Engineer: The target is dTTP/UTP pyrophosphatase isoform X18 from Hydra vulgaris.

Target sequence: MIHVVKHLLKDFEIHLASASPRRKTILNHVGLEFTVTPSTFDETSLDKKKFKHPKEFVMECAKQKALSVEKRLNGNQNKRIVIAADTIVVSNGEILEKPLTKENALLMLTRLNAKTHEVYSGVAMIITGNFVLFHEFFECTEVEFGYIPPPIIAIYAASEEPLDKAGAIRIGI

Starting minibinder: REIVARVRLSPADNPNVRIKRSGSEFRARVDDDDDEDLTLITVVLFALMFAASIYDAYGPLNVTIEVRV

Predicted structure:
């Protein structure tokens, strides 16, 4: 799959504007060559209530991450591609925040248990050469959690793993 | 003509997660004045970043990406 574009990509420095180890691992596995250039954009600076739709929020977050990295690279003469992404969890029309506490993680996981929620993925790309091009998209993915016995939810919520995930959704079970 | 990347997602070894809608298509139309190479790059990288974002959120998933030019 990456073979389709590999010869085209060799002329570009590719920068991943993400600190996520899992994104780095997966993209390396498929053979994409890139530098990890984490964004310094403060995601809490965006007020979710000012956006009419979750897709607009997630796309703006991705865009700001990409712009933050592109701005830091603005002395570099090489052709480059800056790629950023953002992911939010939506349940019953509400964007779910990171839980911040183990108690909130328990509440969020209990709320999502055996139910369908939506994941909005926003992606932003800045291509710079003799020109500057900006591209963005979003996708909505419907995800259902199966029934997880409450003792198992409690064990997972007591760990550190869910605290930095929107809606506490990263369950390693 | 049109460049399409189709992404299919399914659970791997996580019985607690089901993806109810498993297909996404990334489409771009290429007109005579368009840069076909940049369009292909854009479509492919969007598909990869989408798959990576779902992996980031849910962990092990089976991912298939097919590209039609």
């Amino acid at each position: 799959m990456i073979h389709v574009v590999k010869h085209l990509l060799k002329d570009f420095e590719i920068h991943l504007a993400s600190a996520s180890p899992r994104r780095k691992t997966i993209l390396n596995h498929v053979g994409l060559e890139f530098t990890v250039t984490p964004s310094t954009f403060d995601e809490t600076s965006l007020d979710k209530k000012k956006f009419k739709h979750p897709k607009e929020f997630v796309m703006e977050c991705a865009k700001q991450k990409a712009l933050s990295v592109e701005k830091r690279l603005n002395g570099n003469q090489n052709k480059r591609i800056v790629i950023a992404a953002d992911t939010i969890v939506v349940s019953n029309g509400e964007i779910l925040e990171k839980p911040l506490t183990k108690e909130n993680a328990l509440l969020m996981l209990t709320r999502l248990n055996a139910k369908t929620h939506e994941v909005y993925s926003g992606v932003a790309m800045i291509i710079t050469g003799n020109f500057v091009l900006f591209h963005e998209f979003f996708e909505c993915t419907e995800v259902e959690f199966g029934y997880i016995p409450p003792p198992i939810i409690a064990i997972y919520a007591a760990s550190e793993e869910p605290l930095d995930k929107a809606g506490a959704i990263r369950i390693g079970i | 003509r049109e460049i399409v990347a189709r992404v299919r997602l399914s659970p791997a070894d996580n019985p607690n997660v089901r993806i109810k809608r498993s297909g996404s298509e990334f489409r771009a139309r290429v007109d005579d004045d368009d840069d076909e190479d940049l369009t292909l790059i854009t479509v492919v990288l969007f598909a990869l970043m989408f798959a990576a974002s779902i992996y980031d959120a849910y962990g092990p998933l089976n991912v298939t990406i097919e590209v039609r030019v």

Analyst: All structures and binding effects here are computed, not measured.

Engineer: Would I19Q+L45A+S53N+I65L in the binder count as affinity-maturing?

Analyst: No, predicted affinity erodes. Leu45, on the binder's helix, rests against target Leu9, Leu32, Ile81 and Met125, a hydrophobic pocket that alanine hardly reaches. Asn53 adds hydrogen bonds to target Arg23 and the Gly122 backbone. The emptied pocket may outweigh these, though no mutation is isolated.

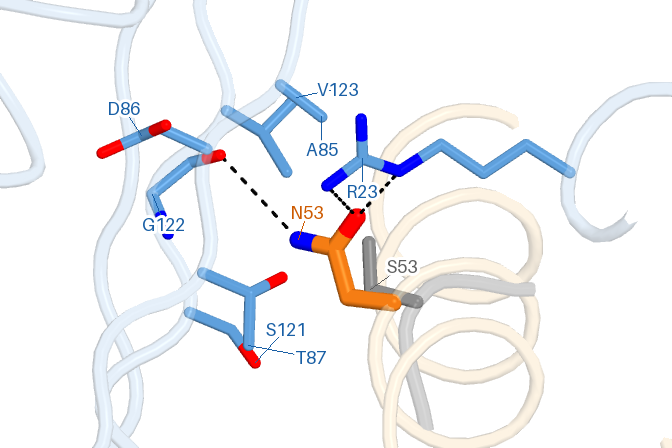
S53N near target Arg23, Ser121 and Gly122, with the old side chain gray, the new one orange and target residues blue. The close-ups each come from a single predicted structure, whose polar contacts are dashed; the text follows the consensus of the predictions, so the two can differ.

Engineer: Which binds more tightly, the F46S candidate or the starting design?

Analyst: F46S, by prediction, and it becomes the best design so far. On the helix, Phe46 lies against target Val123, Met125 and His135 through Phe137. Serine keeps the Phe137 contact and hydrogen-bonds to His135. A small polar group may fit here better than a bulky ring.

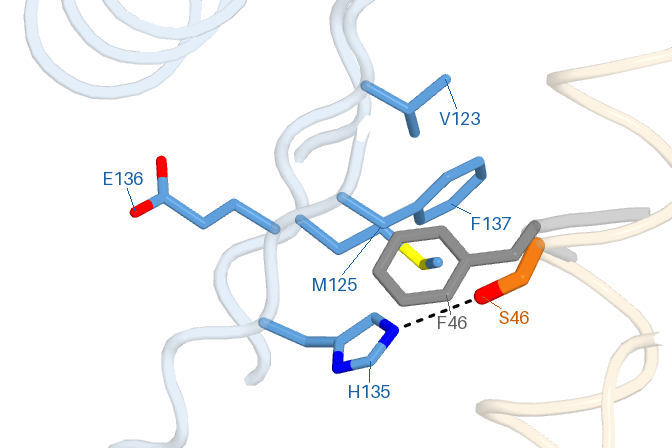
F46S beside target Met125, His135 and Phe137.

Engineer: What is your estimate for L48F+D56V+A57R+Y58A: does it strengthen, weaken or preserve binding?

Analyst: It weakens it greatly, by this estimate. At the helix's end, Asp56 hydrogen-bonds to target Ser20 and forms salt bridges with Arg22 and Arg23, which valine cannot do. Ala58 abandons the tyrosine's hydrogen bond to target His117 and its hydrophobic contacts. Phe48 and Arg57 find new neighbors, apparently without compensating.

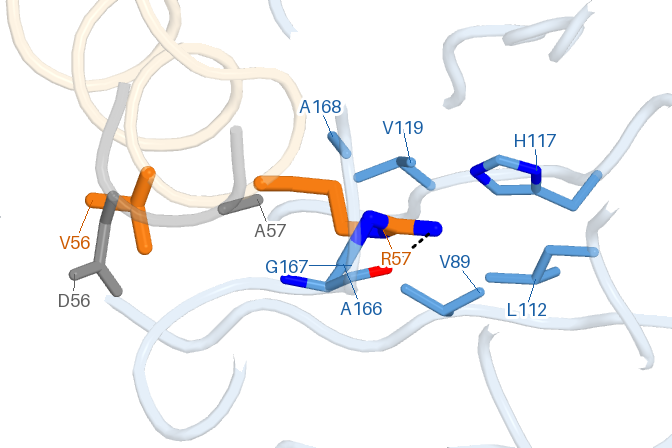
D56V and A57R, with target Val89, His117 and Val119.

Engineer: Is binding better after R18V+S24T+F26S+D56T, or not?

Analyst: It's predicted to be much worse. Thr56 also gives up the salt bridges, and Ser26 loses the phenylalanine's hold on target Phe137 and Glu139. Thr24 drops a hydrogen bond to that glutamate, while Val18 keeps its backbone pairing with target Glu144. I suspect positions 56 and 26 most.

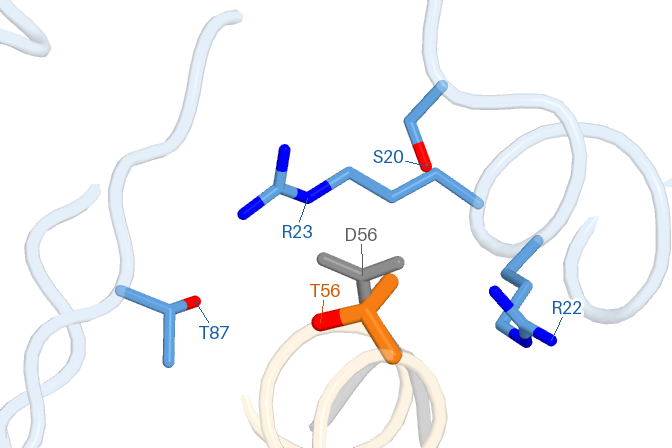
D56T near target Ser20, Arg22 and Arg23.

Engineer: Would N14F+R21K+F50K+A57G be a gain or a loss?

Analyst: A predicted loss. Lys21 gains a salt bridge with target Glu139, but Lys50, on the helix, loses the ring's contact with that residue. Phe14 finds no stable partner, and Gly57 only grazes the target. Losing the aromatic ring at 50 could be the cost, although the mutations come together.

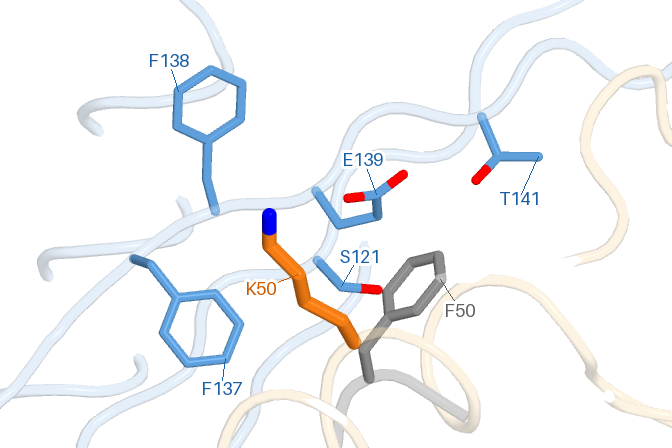
F50K near target Phe137 and Glu139.

Engineer: Your verdict on K20L: tighter, looser or the same?

Analyst: The same in the model, so it isn't kept. On the binder's second strand, leucine loses the lysine's hydrogen bond to target Thr116 but still touches Glu142 and Glu144. The backbone pairing with Glu142 survives, and probably matters more than the charge.

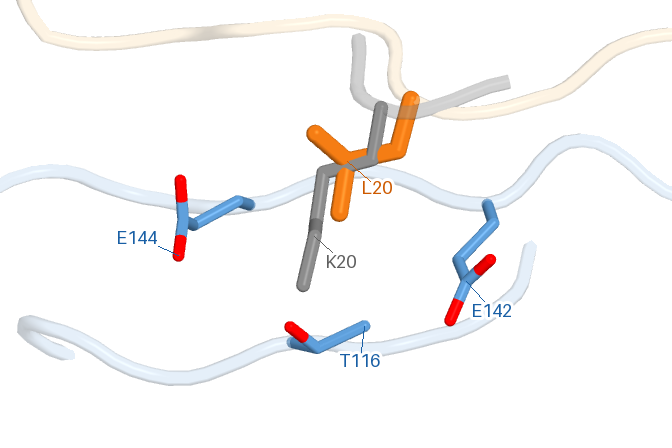
K20L beside target Thr116, Glu142 and Glu144.

Engineer: Does L38F+D56W mature affinity?

Analyst: No, computed affinity falls. Trp56 spreads across target Arg22, Arg23, Thr87 and Lys165 but forfeits the aspartate's salt bridges and hydrogen bonds. Early in the helix, Phe38 trades target Ile127 and Leu133 for Phe12. Extra surface seems a poor substitute for matching charge, though Phe38 may contribute.

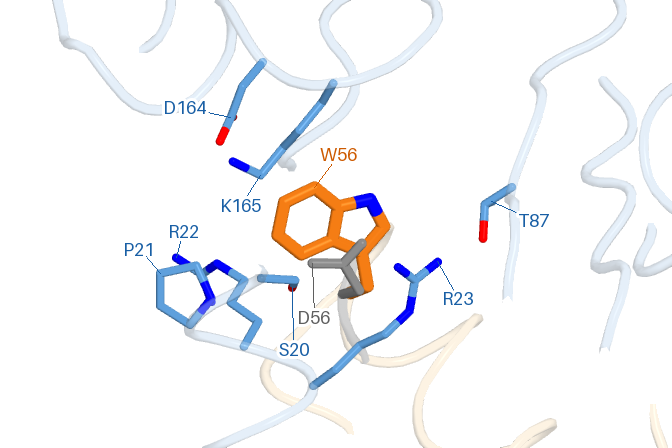
D56W among target Arg22, Arg23, Thr87 and Lys165.

Engineer: Compare L38V+L45F+F50R+A52T with the best design so far. Which holds tighter?

Analyst: The best design so far is predicted to. Phe45 touches more of the hydrophobic pocket, Arg50 forms a salt bridge with target Glu139, and Thr52 hydrogen-bonds to target Arg23. Val38, however, loses target Ile127 and Leu133, and binder Met49 slips off target Leu16. With such gains, the contacts don't clearly explain the decline.

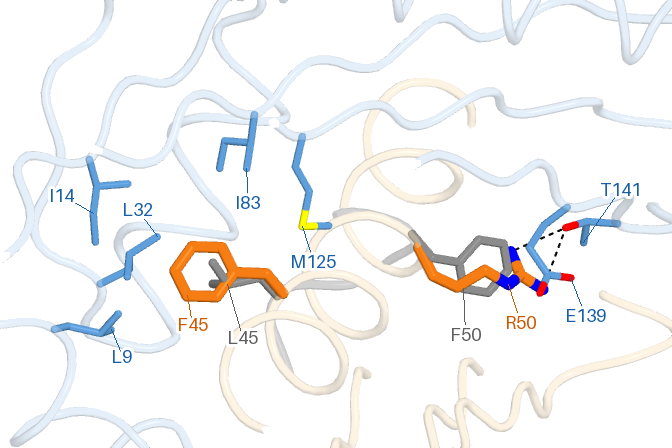
L45F and F50R, with target Leu9, Leu32, Met125 and Glu139.

Engineer: How do you expect L48V+A57V to affect binding?

Analyst: It strengthens it, by this estimate, and both mutations carry forward. Ala57 scarcely reaches the target, whereas valine nestles against Thr87 and Ile169. Val48 exchanges target Met1 for Leu27 while keeping Val30. Compact hydrophobic groups may seat the helix better, but I can't divide the credit.

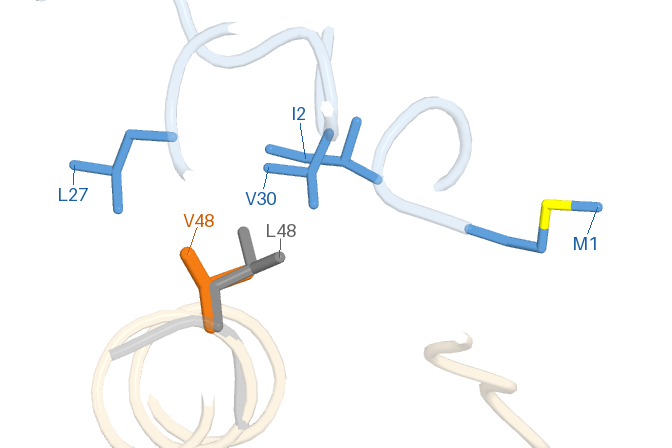
L48V near target Met1, Leu27 and Val30.

Engineer: Is binding better with V17L+K20L?

Analyst: No, it's predicted to be about unchanged, and neither is kept. Leu17 touches target Phe145 just as valine does, and Leu20 again preserves the backbone pairing. The strand seems to tolerate both.

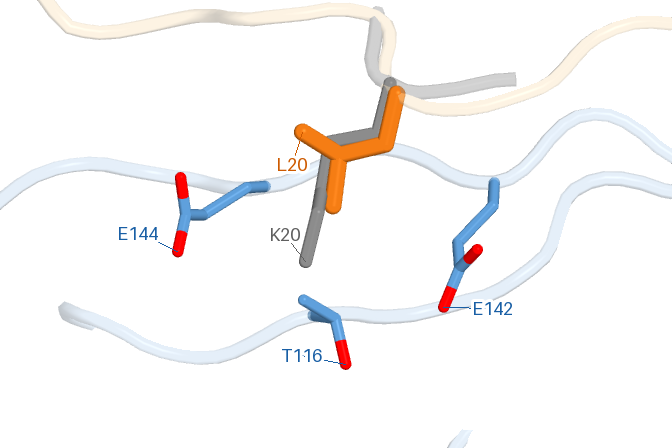
K20L alongside target Thr116, Glu142 and Glu144.

Engineer: Is A5V+K20F+T42S+M49F a gain or a loss?

Analyst: A large predicted loss. Mid-helix, Met49 reaches into the pocket of target Leu16, Leu27, Ile83, Ala84 and Val123. Phenylalanine swaps Ala84 for Leu32, and binder Val48 loses target Leu27, so a rigid ring may fit badly where a flexible chain fits. Phe20 also loses target Thr116 and Glu144, which leaves the cause uncertain. Ser42 keeps target His135, and Val5 stays off the interface.

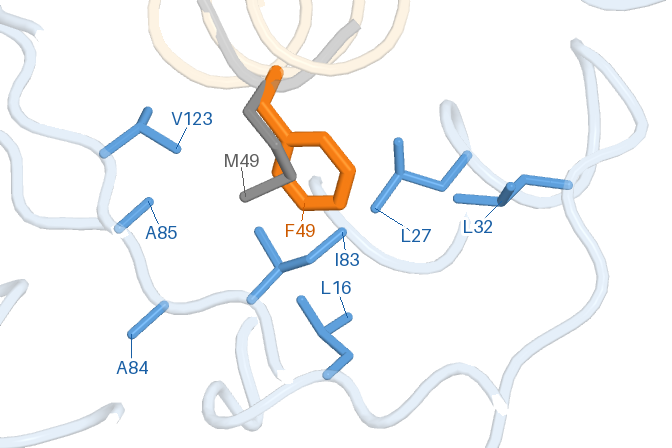
M49F among target Leu16, Leu27, Ile83 and Val123.

Engineer: And F50Y: tighter, looser or the same?

Analyst: The same, as modelled, so phenylalanine stays. Tyrosine keeps the ring against target Phe137 and Glu139, loses Ser121 and adds a hydrogen bond to Thr141. That bond may only repay the cost of taking a hydroxyl out of water.

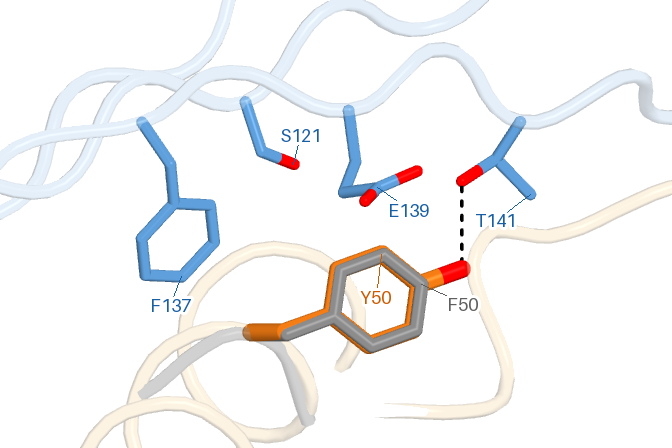
F50Y near target Ser121, Phe137, Glu139 and Thr141.

Engineer: Would you call V17L+K20L+G23T+G59P affinity-maturing?

Analyst: Yes, predicted affinity improves, and all four carry forward. In the binder's loops, Thr23 hydrogen-bonds to target Glu139, which glycine only brushes, and Pro59 trades a backbone hydrogen bond to target Arg170 for close contact with Arg22 and Arg170. Leu17 now also reaches target Val143. Since V17L+K20L alone is neutral, the glycine replacements probably drive the gain, perhaps partly by stiffening the loops.

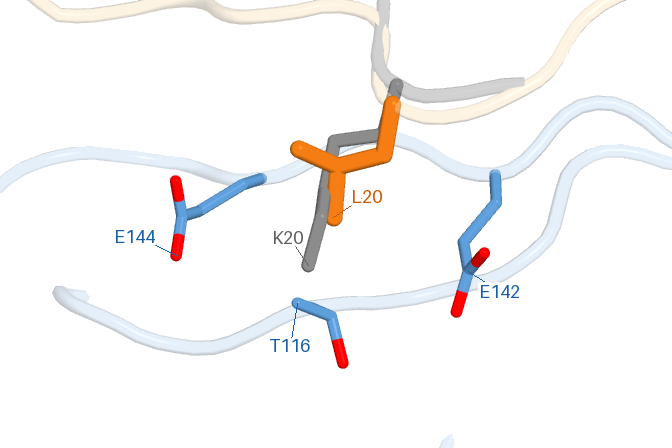
K20L next to target Thr116, Glu142 and Glu144.

Engineer: Which binds more tightly, L17F+V44L+D56R+Y58W or the best design so far?

Analyst: The best design so far, by a wide predicted margin. Arg56 replaces the salt bridges with a positive charge beside target Arg23, where repulsion is likely. Trp58 gains target Phe145 but loses Val119, Val143 and the His117 hydrogen bond. Phe17 and Leu44 keep the same partners, so they are less suspect.

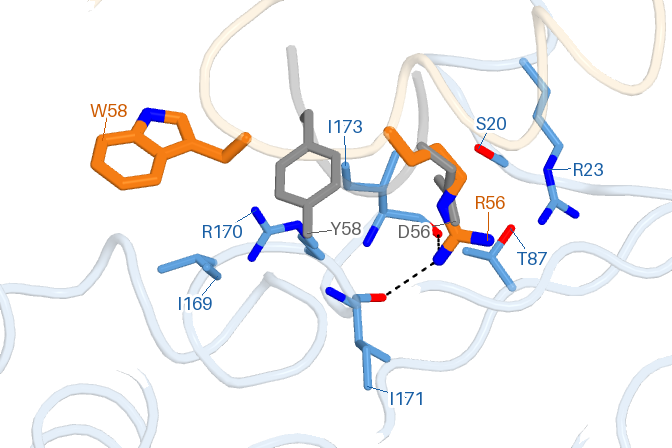
D56R and Y58W, with target Ser20, Arg23 and Ile169.

Engineer: In this newer background, does F50Y strengthen, weaken or preserve binding?

Analyst: It preserves it, by this estimate, and isn't adopted. The ring retains target Ser121 and Glu139, and the hydrogen bond to Thr141 again brings no evident benefit.

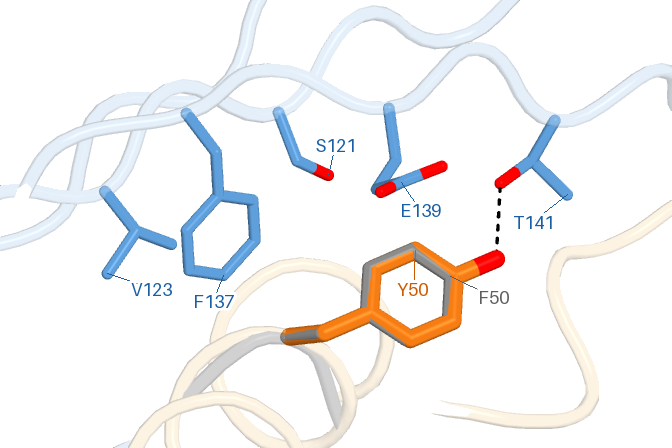
F50Y beside target Ser121, Glu139 and Thr141.

Engineer: Is binding better after S24T, or not?

Analyst: Not better; the prediction is about level, so serine stays. Neither residue holds a lasting target contact from this loop, which likely explains the indifference.

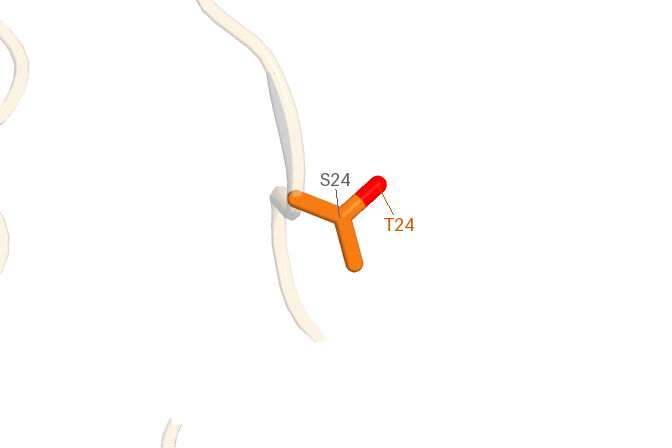
S24T, with no target residue close enough to be drawn.

Engineer: Which design is best overall?

Analyst: The one carrying V17L+K20L+G23T+F46S+L48V+A57V+G59P. It is predicted to bind far better than the start, with a confidently modelled interface.

Final sequence: REIVARVRLSPADNPNLRILRSTSEFRARVDDDDDEDLTLITVVLSAVMFAASIYDVYPPLNVTIEVRV

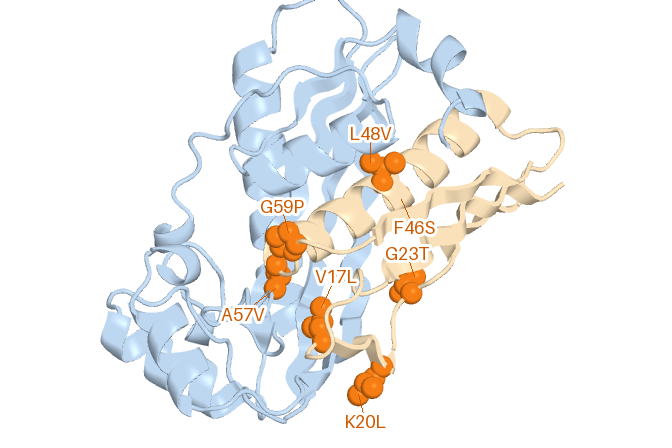
The whole final complex, target pale blue and binder pale orange, with side chains that differ from the start as orange spheres.

Engineer: What does this target want from a binder?

Analyst: The predictions favor a largely hydrophobic helix, with Leu38, Leu45 and Met49 against the target's nonpolar surface, compact valines at 48 and 57, an aromatic ring at 50, and a small polar Ser46 facing target His135. At the helix's end, they favor acidic Asp56 against target Arg22 and Arg23, and Tyr58 reaching target His117.

Alongside, a binder strand pairs its backbone with target Glu142 and Glu144, accepting leucine at 17 and 20. Phe26 covers target Phe137, and Thr23 and Pro59 appear to help in the loops.

The predictions argue most consistently against replacing Asp56. Candidates that resize Leu38 or Leu45, put a ring at 49 or a positive charge at 50, or replace Phe26 or Tyr58 also fare worse, though always with other mutations present.